The site on this target puts greasy patches and acidic side chains almost side by side. A short strand offers leucines, a nearby loop offers a tyrosine and a proline, and carboxylates are scattered between them. A binder has to cover the nonpolar surface, answer the negative charges, and satisfy the exposed strand edges with hydrogen bonds. The target is a dihydrolipoamide acyltransferase from Gammaproteobacteria, possibly a single domain of it, and the binder is an antibody Fv. Everything below, structures and outcomes alike, is computed; nothing has been measured.

Target: MAVSMQNGVLLEWYADNGSEVIEGQPLYSLEIEKTAVDVEAPATGILTCTGEEGETYPVGAVIGEITTS

Starting design, heavy chain (HC) then light chain (LC): VH: QVQLQESGAELVRPGASVKLSCKASGYLNVKAYMNWVKQRPGQGLEWIGNIDIDDGETNYNQKFKDKATLTVDKSSNTAYIQLSSPTSEDSAVYYCTRQTRYRMYWGQGTTLTVSA VL: DIQLTQSPALMSASPGEKVTMTCSASSSVKYMYWYQQKPRSSPKPWIYLTYTRASGVPARFSGSGSGTSYSLTISSMEAEDAATYYCQQSETTPLTFGGGTKLELK

The two are predicted to dock like this:
Amino acid sequence: MAVSMQNGVLLEWYADNGSEVIEGQPLYSLEIEKTAVDVEAPATGILTCTGEEGETYPVGAVIGEITTS
Amino acid sequence: QVQLQESGAELVRPGASVKLSCKASGYLNVKAYMNWVKQRPGQGLEWIGNIDIDDGETNYNQKFKDKATLTVDKSSNTAYIQLSSPTSEDSAVYYCTRQTRYRMYWGQGTTLTVSA
Amino acid sequence: DIQLTQSPALMSASPGEKVTMTCSASSSVKYMYWYQQKPRSSPKPWIYLTYTRASGVPARFSGSGSGTSYSLTISSMEAEDAATYYCQQSETTPLTFGGGTKLELK
Repeated sequence: MAVSMQNGVLLEWYADNGSEVIEGQPLYSLEIEKTAVDVEAPATGILTCTGEEGETYPVGAVIGEITTS
Repeated sequence: QVQLQESGAELVRPGASVKLSCKASGYLNVKAYMNWVKQRPGQGLEWIGNIDIDDGETNYNQKFKDKATLTVDKSSNTAYIQLSSPTSEDSAVYYCTRQTRYRMYWGQGTTLTVSA
Repeated sequence: DIQLTQSPALMSASPGEKVTMTCSASSSVKYMYWYQQKPRSSPKPWIYLTYTRASGVPARFSGSGSGTSYSLTISSMEAEDAATYYCQQSETTPLTFGGGTKLELK
């Protein structure tokens, strides 16, 4: 399952690349107009991080993937 | 990735001033607190307090309020702990940690030995 | 202050055995953090946000729980898992740690 960015700065990943994440847990934060917002994991599975912390991404940009089973 | 480098081991006499440091490097562009944690030999972990990197605001564990003073140099991303009037009970490993909202990064620890 | 009580304080397990240790909080917390510590080493983040293994942590480790009751489980003990494990809460200051569970290889 693709992890798609909202428009803004990817501030911090809350899980490491290659770790298992649980649907609903905090996954990353982004900055939209200087406000930090937490985004939750959309599925349970193994996280692959491709987005870099501190980089700006447009809406819909793929910044990672959660591989289920 | 965040890395924390703590100052080297210290051997001091009772009452000698001691100040330990912890330099953060890597990606630091998120709100964070620097914490200090004490561990005496063979014992568990005690939180001493923290300091907000951006404004220097501190929170202390009441047990350590008269023992420890936390400061930060934002320009060098370095946190400090100063221990007043060290005694043998202050001999321990002191860890710094960098705490963001959901993550915590640890330094390697600094061993302080207060000799008789 | 939120007191964390770990049990057992000391346990041993043979290779291949399932290991479960617990952490009880004196009041509800949303997430629990776990650390592995071996002698002469700093504590290493092991499980964060109750469930998530830190980088490099083997899949045999899992965390569970909510509210005041949390657990760390090793599905099949390995020799390298012998260590002391600490739980920690960041819900309120002072930040607090459990007293630790020392896990030995039998």

Residues are numbered sequentially along each chain. On the target, L10, L11, E12, E20 and D38 lie in strands, while Y14, D16, P26 and E53 lie in loops. The starting design is the first working design, and each mutant is compared with the working design of the moment.

The first mutant carries HC Y27->R/R101->N and LC S55->T, in CDR-H1, CDR-H3 and CDR-L2. It is predicted to bind worse, so the working design stays. HC Y27 packs on target L11, E53 and G54 and bonds to the backbone of L11; R27 keeps only E53, with a hydrogen bond to its backbone. HC R101 has a salt bridge with D38, whereas N101 packs on Y14 instead. LC T55 keeps the old contacts with D16 and adds a side-chain hydrogen bond. Losing the charge pair at D38 probably hurts, but the three replacements can't be separated.

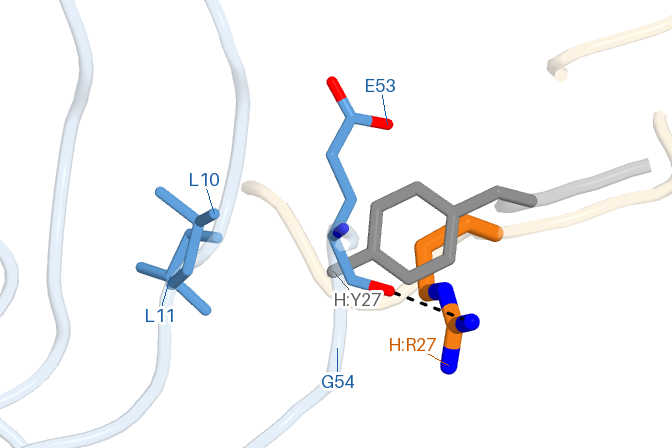
HC Y27->R near target L10, L11, E53 and G54, with the old side chain in gray, the new one in orange and the target in blue. In every panel, a dashed line is a polar contact in that particular model; the text goes by what most predictions agree on, which may be fewer bonds.

Next comes LC R53->K, in CDR-L2. Predicted binding is essentially unchanged, and the replacement is not carried forward. R53 forms a salt bridge with target E20, while K53 only grazes S19 and E20. Both side chains are positively charged, which may be why the swap costs so little.

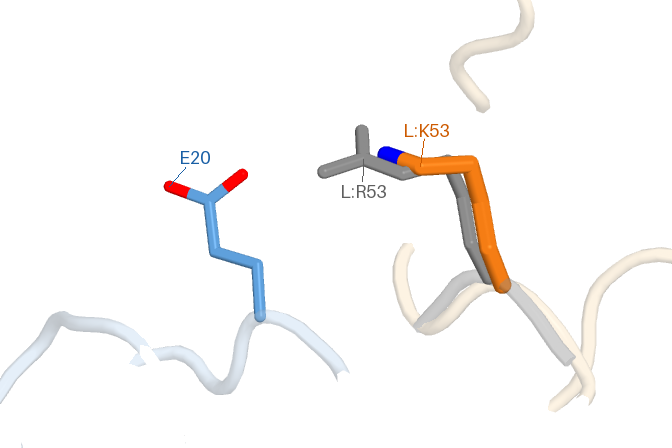
LC R53->K beside target E20.

HC Y102->M changes a CDR-H3 tyrosine that packs on target Y14 and P26. This mutant is predicted to destabilize the complex strongly, and the working design is kept. The model can't place the mutant dependably, so there are no new contacts to read. Methionine is nonpolar but not aromatic, and the loss of the ring is a likely cause.

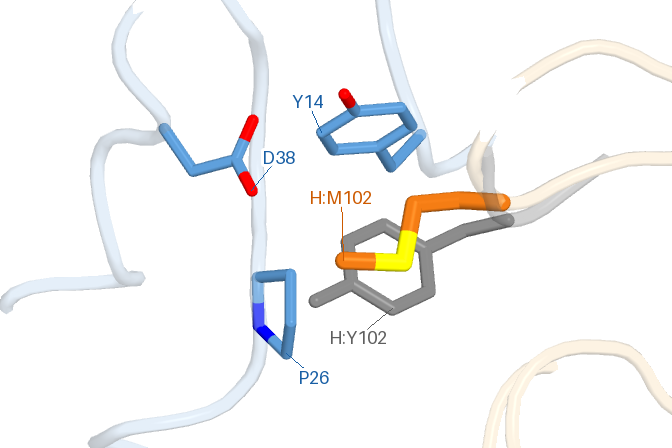
HC Y102->M near target Y14, P26 and D38.

Another mutant combines HC V30->I/Y102->I with LC T52->R. By the model it is much less likely to bind, and it is dropped. In the working design, V30 (CDR-H1) packs on target L11 and E12, Y102 on Y14 and P26, and T52 (CDR-L2) has a hydrogen bond to Q25. No trustworthy arrangement replaces these. Isoleucine at 102 again removes an aromatic ring, though the other two changes may contribute.

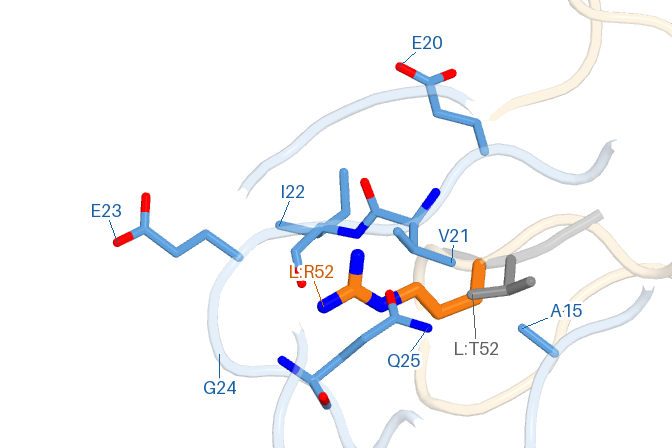
LC T52->R laid onto the earlier design's pose, near target A15, E20, V21, I22, E23, G24 and Q25.

HC R103->Y/LC S55->Y puts a tyrosine in both CDR-H3 and CDR-L2. The modelled interface deteriorates badly, and the working design stands. HC R103 pairs its charge with target D16, bonds to the backbone of W13 and packs on Y14. LC S55 packs on D16 and bonds to it through its own backbone. The mutant's pose is too uncertain to show what remains. A neutral tyrosine can't replace the positive charge facing D16, but the bulkier residue 55 could matter just as much.

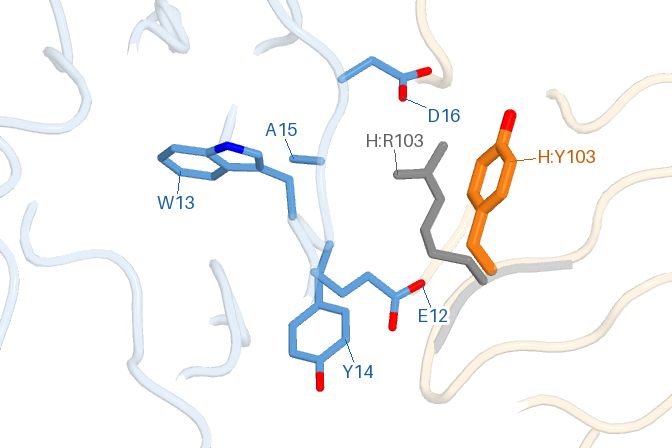
HC R103->Y laid onto the earlier design's pose, near target E12, W13, Y14, A15 and D16.

LC S55->A, tested alone, trims the same CDR-L2 serine. Predicted binding is about the same, and serine stays in the working design. A55 still packs on target D16 and still bonds to it through its backbone, and LC Y48 gains a hydrogen bond to D16. The serine hydroxyl therefore looks dispensable here.

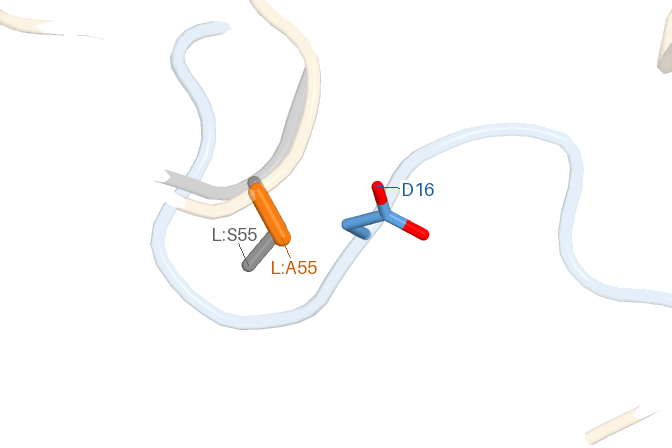
LC S55->A beside target D16.

HC N29->M/Y102->E and LC A54->Y are made together. The mutant is predicted to bind far worse and is set aside. N29 (CDR-H1) and A54 (CDR-L2) make only slight contact, with target L11 and D16 respectively, while Y102 packs on Y14 and P26. The new interface can't be read with confidence. Glutamate brings a negative charge close to D38, a plausible source of repulsion, although the trio doesn't isolate it.

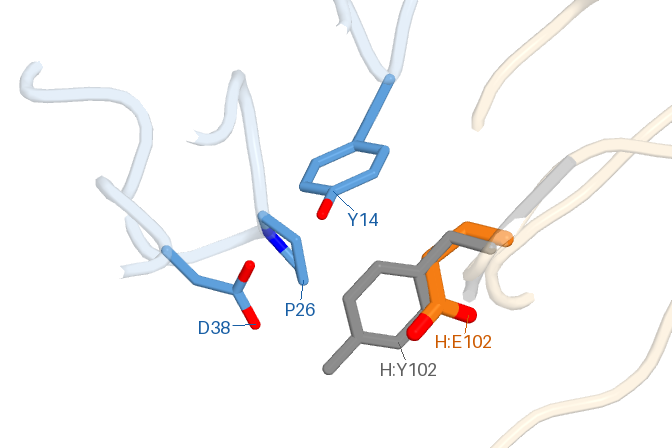
HC Y102->E laid onto the earlier design's pose, near target Y14, P26 and D38.

HC T100->R/R101->H and LC Y51->L alter two neighbors in CDR-H3 and one residue in CDR-L2. Predicted binding is sharply reduced, and none of them is adopted. T100 packs on target E12 and bonds to it, R101 pairs with D38, and Y51 packs on I22. No reliable pose shows what becomes of these contacts. Histidine is a weaker positive partner for D38 than arginine, but that is only one candidate among three.

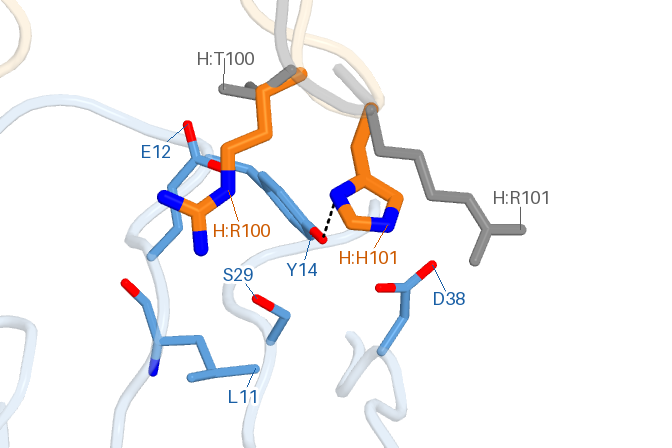
HC T100->R and R101->H near target L11, E12, Y14, S29 and D38.

The mutant HC Y27->F/LC Y31->H/Y48->L touches CDR-H1, CDR-L1 and a light-chain framework position. It is predicted to destabilize the complex severely, so the working design is unchanged. Y27 bonds to the backbone of target L11, Y31 packs on P26, and Y48 packs on Y14 and A15 while bonding to the backbone of D16. The model finds no settled replacement for this network. Phenylalanine and leucine both lack the tyrosine hydroxyl, so lost hydrogen bonds may be part of the cause.

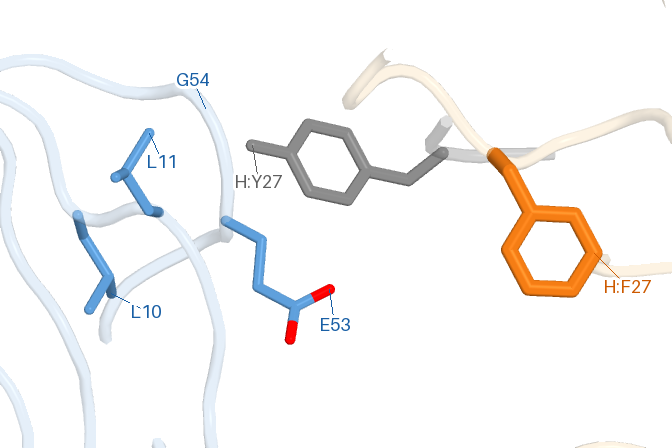
HC Y27->F laid onto the earlier design's pose, near target L10, L11, E53 and G54.

HC Y102->V is a single replacement in CDR-H3. The mutant is much less likely to bind, by the model, and tyrosine is retained. The packing on target Y14 and P26 has no dependable successor. Valine is smaller than tyrosine and has no ring, so it probably covers this patch poorly.

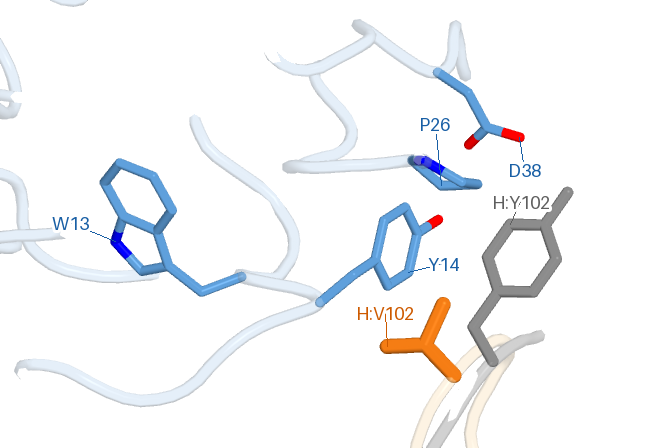
HC Y102->V laid onto the earlier design's pose, near target W13, Y14, P26 and D38.

HC I53->P/LC R53->L pairs a CDR-H2 change with one in CDR-L2. Predicted binding is reduced, and the working design stays. HC residue 53 has no lasting target contact before or after. LC R53 gives up its salt bridge with target E20, and L53 merely brushes S19, although LC T52 now packs on A15. Leucine has no charge to offer E20, which probably contributes, but the proline can't be excluded.

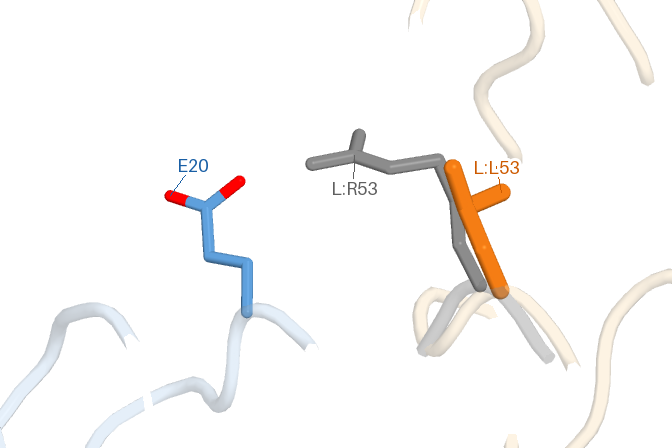
LC R53->L beside target E20.

LC Y48->W exchanges one aromatic framework residue for another. The mutant comes out level with the working design in predicted binding and is not taken up. Y48 packs on target Y14 and A15 and bonds to the backbone of D16; W48 only skims Y14 and D16. The contacts alone don't explain why this loss costs nothing.

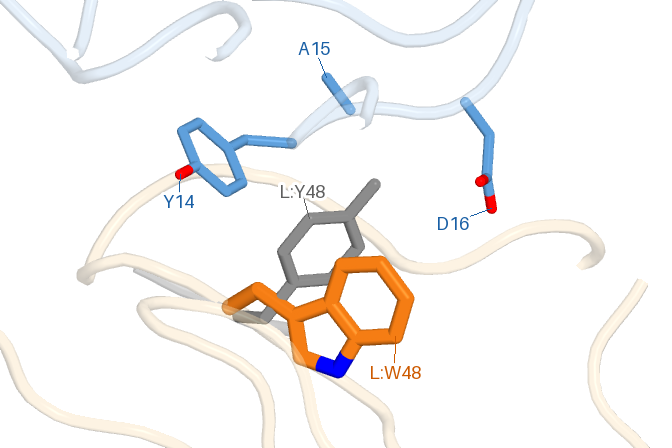
LC Y48->W near target Y14, A15 and D16.

HC V30->T/R101->E and LC L95->V change CDR-H1, CDR-H3 and CDR-L3. The complex is predicted to be heavily destabilized, and the mutant is rejected. V30 packs on target L11 and E12, R101 holds its salt bridge with D38, and L95 has no steady contact. The mutant's own interface is unresolved. E101 would face D38 with like charge, a likely problem, though its share can't be measured here.

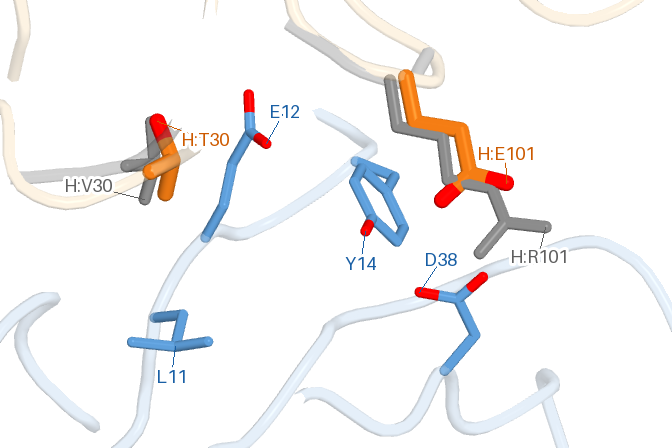
HC V30->T and R101->E near target L11, E12, Y14 and D38.

HC Y102->W/LC S90->F joins a CDR-H3 change to one in CDR-L3. The modelled interface improves, and this mutant becomes the working design. W102 keeps the packing on target Y14 and P26 and adds a hydrogen bond to D38. LC residue 90 has no steady target contact either way, while HC Y105 gains a hydrogen bond to E12. Tryptophan offers a larger aromatic surface that can still hydrogen-bond, which may explain the gain, but S90->F was not tested separately.

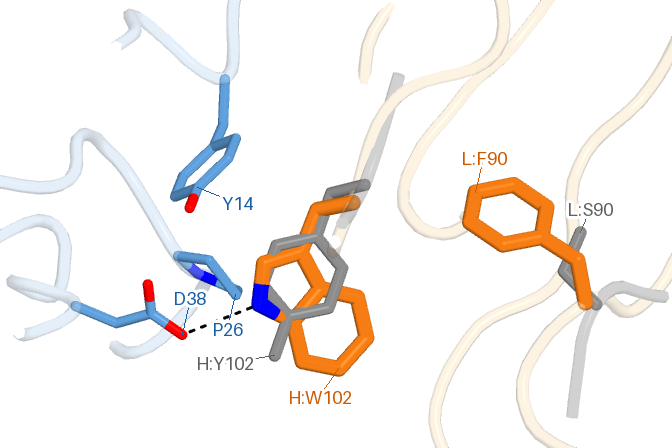
HC Y102->W near target Y14, P26 and D38, from the mutant that also carries LC S90->F.

LC Y51->F/R53->K/S55->A places three replacements in CDR-L2. The complex is predicted to be stabilized, and all three are carried forward. F51 packs on target I22 as Y51 does. R53 only grazes S19 and E20 in this working design, whereas K53 forms a salt bridge with E20. A55 loses the backbone bond to D16 and lightly touches D16, N17 and S19; HC Y27 also loses its bond to the backbone of L11. The new charge pair may outweigh these losses, though the trio leaves each share unknown.

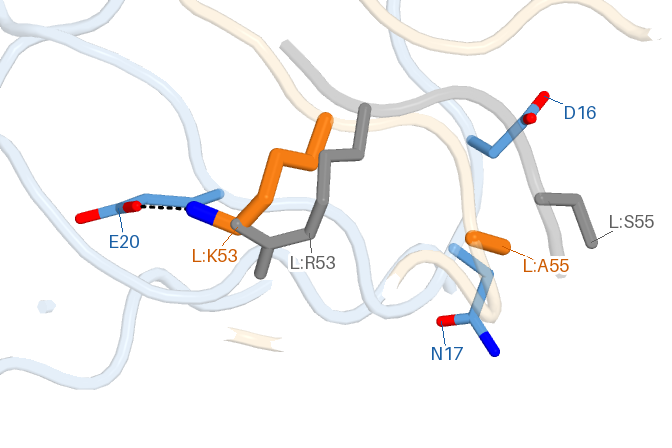
LC R53->K and S55->A near target D16, N17 and E20.

LC T52->S is a lone change in CDR-L2. Predicted binding is improved again, and serine enters the working design. S52 keeps the hydrogen bonds to target Q25 and to the backbone of E20, giving up only packing on V21. Around it, LC Y48 moves its hydrogen bond from the backbone of D16 to that of E20 and packs on S19, and LC L49 packs on Q25. The smaller side chain may let its neighbors fit more closely.

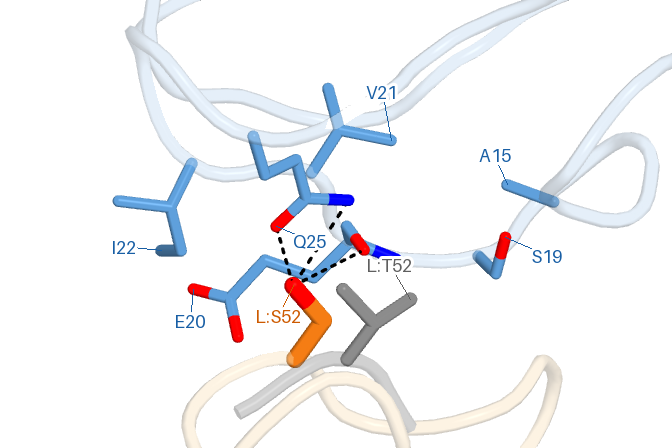
LC T52->S near target A15, S19, E20, V21, I22 and Q25.

HC Y27->R/W102->Y and LC A54->Y come together, in CDR-H1, CDR-H3 and CDR-L2. This mutant is predicted to bind worse, and the working design remains. R27 gains salt bridges with target E52 and E55 and a bond to the backbone of E53, but gives up packing on L11 and G54. Y102 keeps Y14 and P26 without the hydrogen bond to D38. Y54 adds only faint contact with D16 and S19, and LC S52 loses its bond to the backbone of E20. HC V30 gains packing on E12, and LC Y48 a bond to Q25. Added charge doesn't appear to make up for the lost contacts, though no single replacement can be blamed.

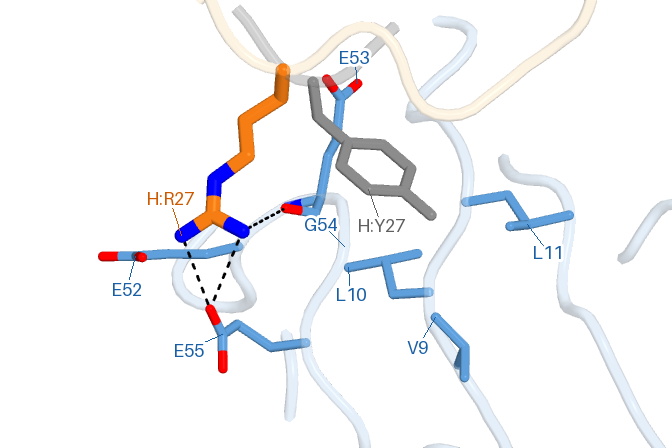
HC Y27->R near target V9, L10, L11, E52, E53, G54 and E55.

The best design overall is therefore the one carrying HC Y102->W and LC S90->F/Y51->F/T52->S/R53->K/S55->A. It is predicted to bind far better than the starting design, with a confidently modelled interface.

Final design, HC then LC: VH: QVQLQESGAELVRPGASVKLSCKASGYLNVKAYMNWVKQRPGQGLEWIGNIDIDDGETNYNQKFKDKATLTVDKSSNTAYIQLSSPTSEDSAVYYCTRQTRWRMYWGQGTTLTVSA VL: DIQLTQSPALMSASPGEKVTMTCSASSSVKYMYWYQQKPRSSPKPWIYLTFSKAAGVPARFSGSGSGTSYSLTISSMEAEDAATYYCQQFETTPLTFGGGTKLELK

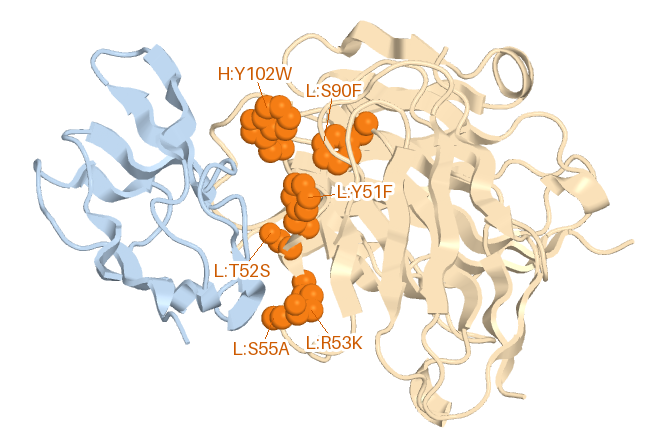
The whole final complex, with the target in pale blue, the binder in pale orange and the side chains that differ from the start as orange spheres.

What the predictions favor is an aromatic anchor at HC 102, over target Y14 and P26. Methionine and valine each fail there alone, and tryptophan, which also reaches D38, appears in an improved mutant. Around that anchor, the target's acids call for matched partners: HC R101 for D38, HC R103 for D16, and HC T100 and Y105 for E12. Every change tried at 100, 101 or 103 sits in a losing mutant, but always in company, so the case for keeping them is suggestive. The same caution applies to HC Y27 and V30, which cover L11.

On the light chain, residue 53 should stay positive to face E20; lysine is at least as good as arginine in the contexts tried, while leucine appears only in a weaker pair. Residue 52 favors a small polar side chain, with serine ahead of threonine in a direct comparison. Residue 55 tolerates alanine, and its larger replacements appear only in losing combinations. An aromatic at 51 suits I22, and 48 accepts tyrosine or tryptophan. The things to avoid are an aliphatic side chain at HC 102, probably negative charge near D38, and giving up the packing of HC Y27 to gain extra salt bridges.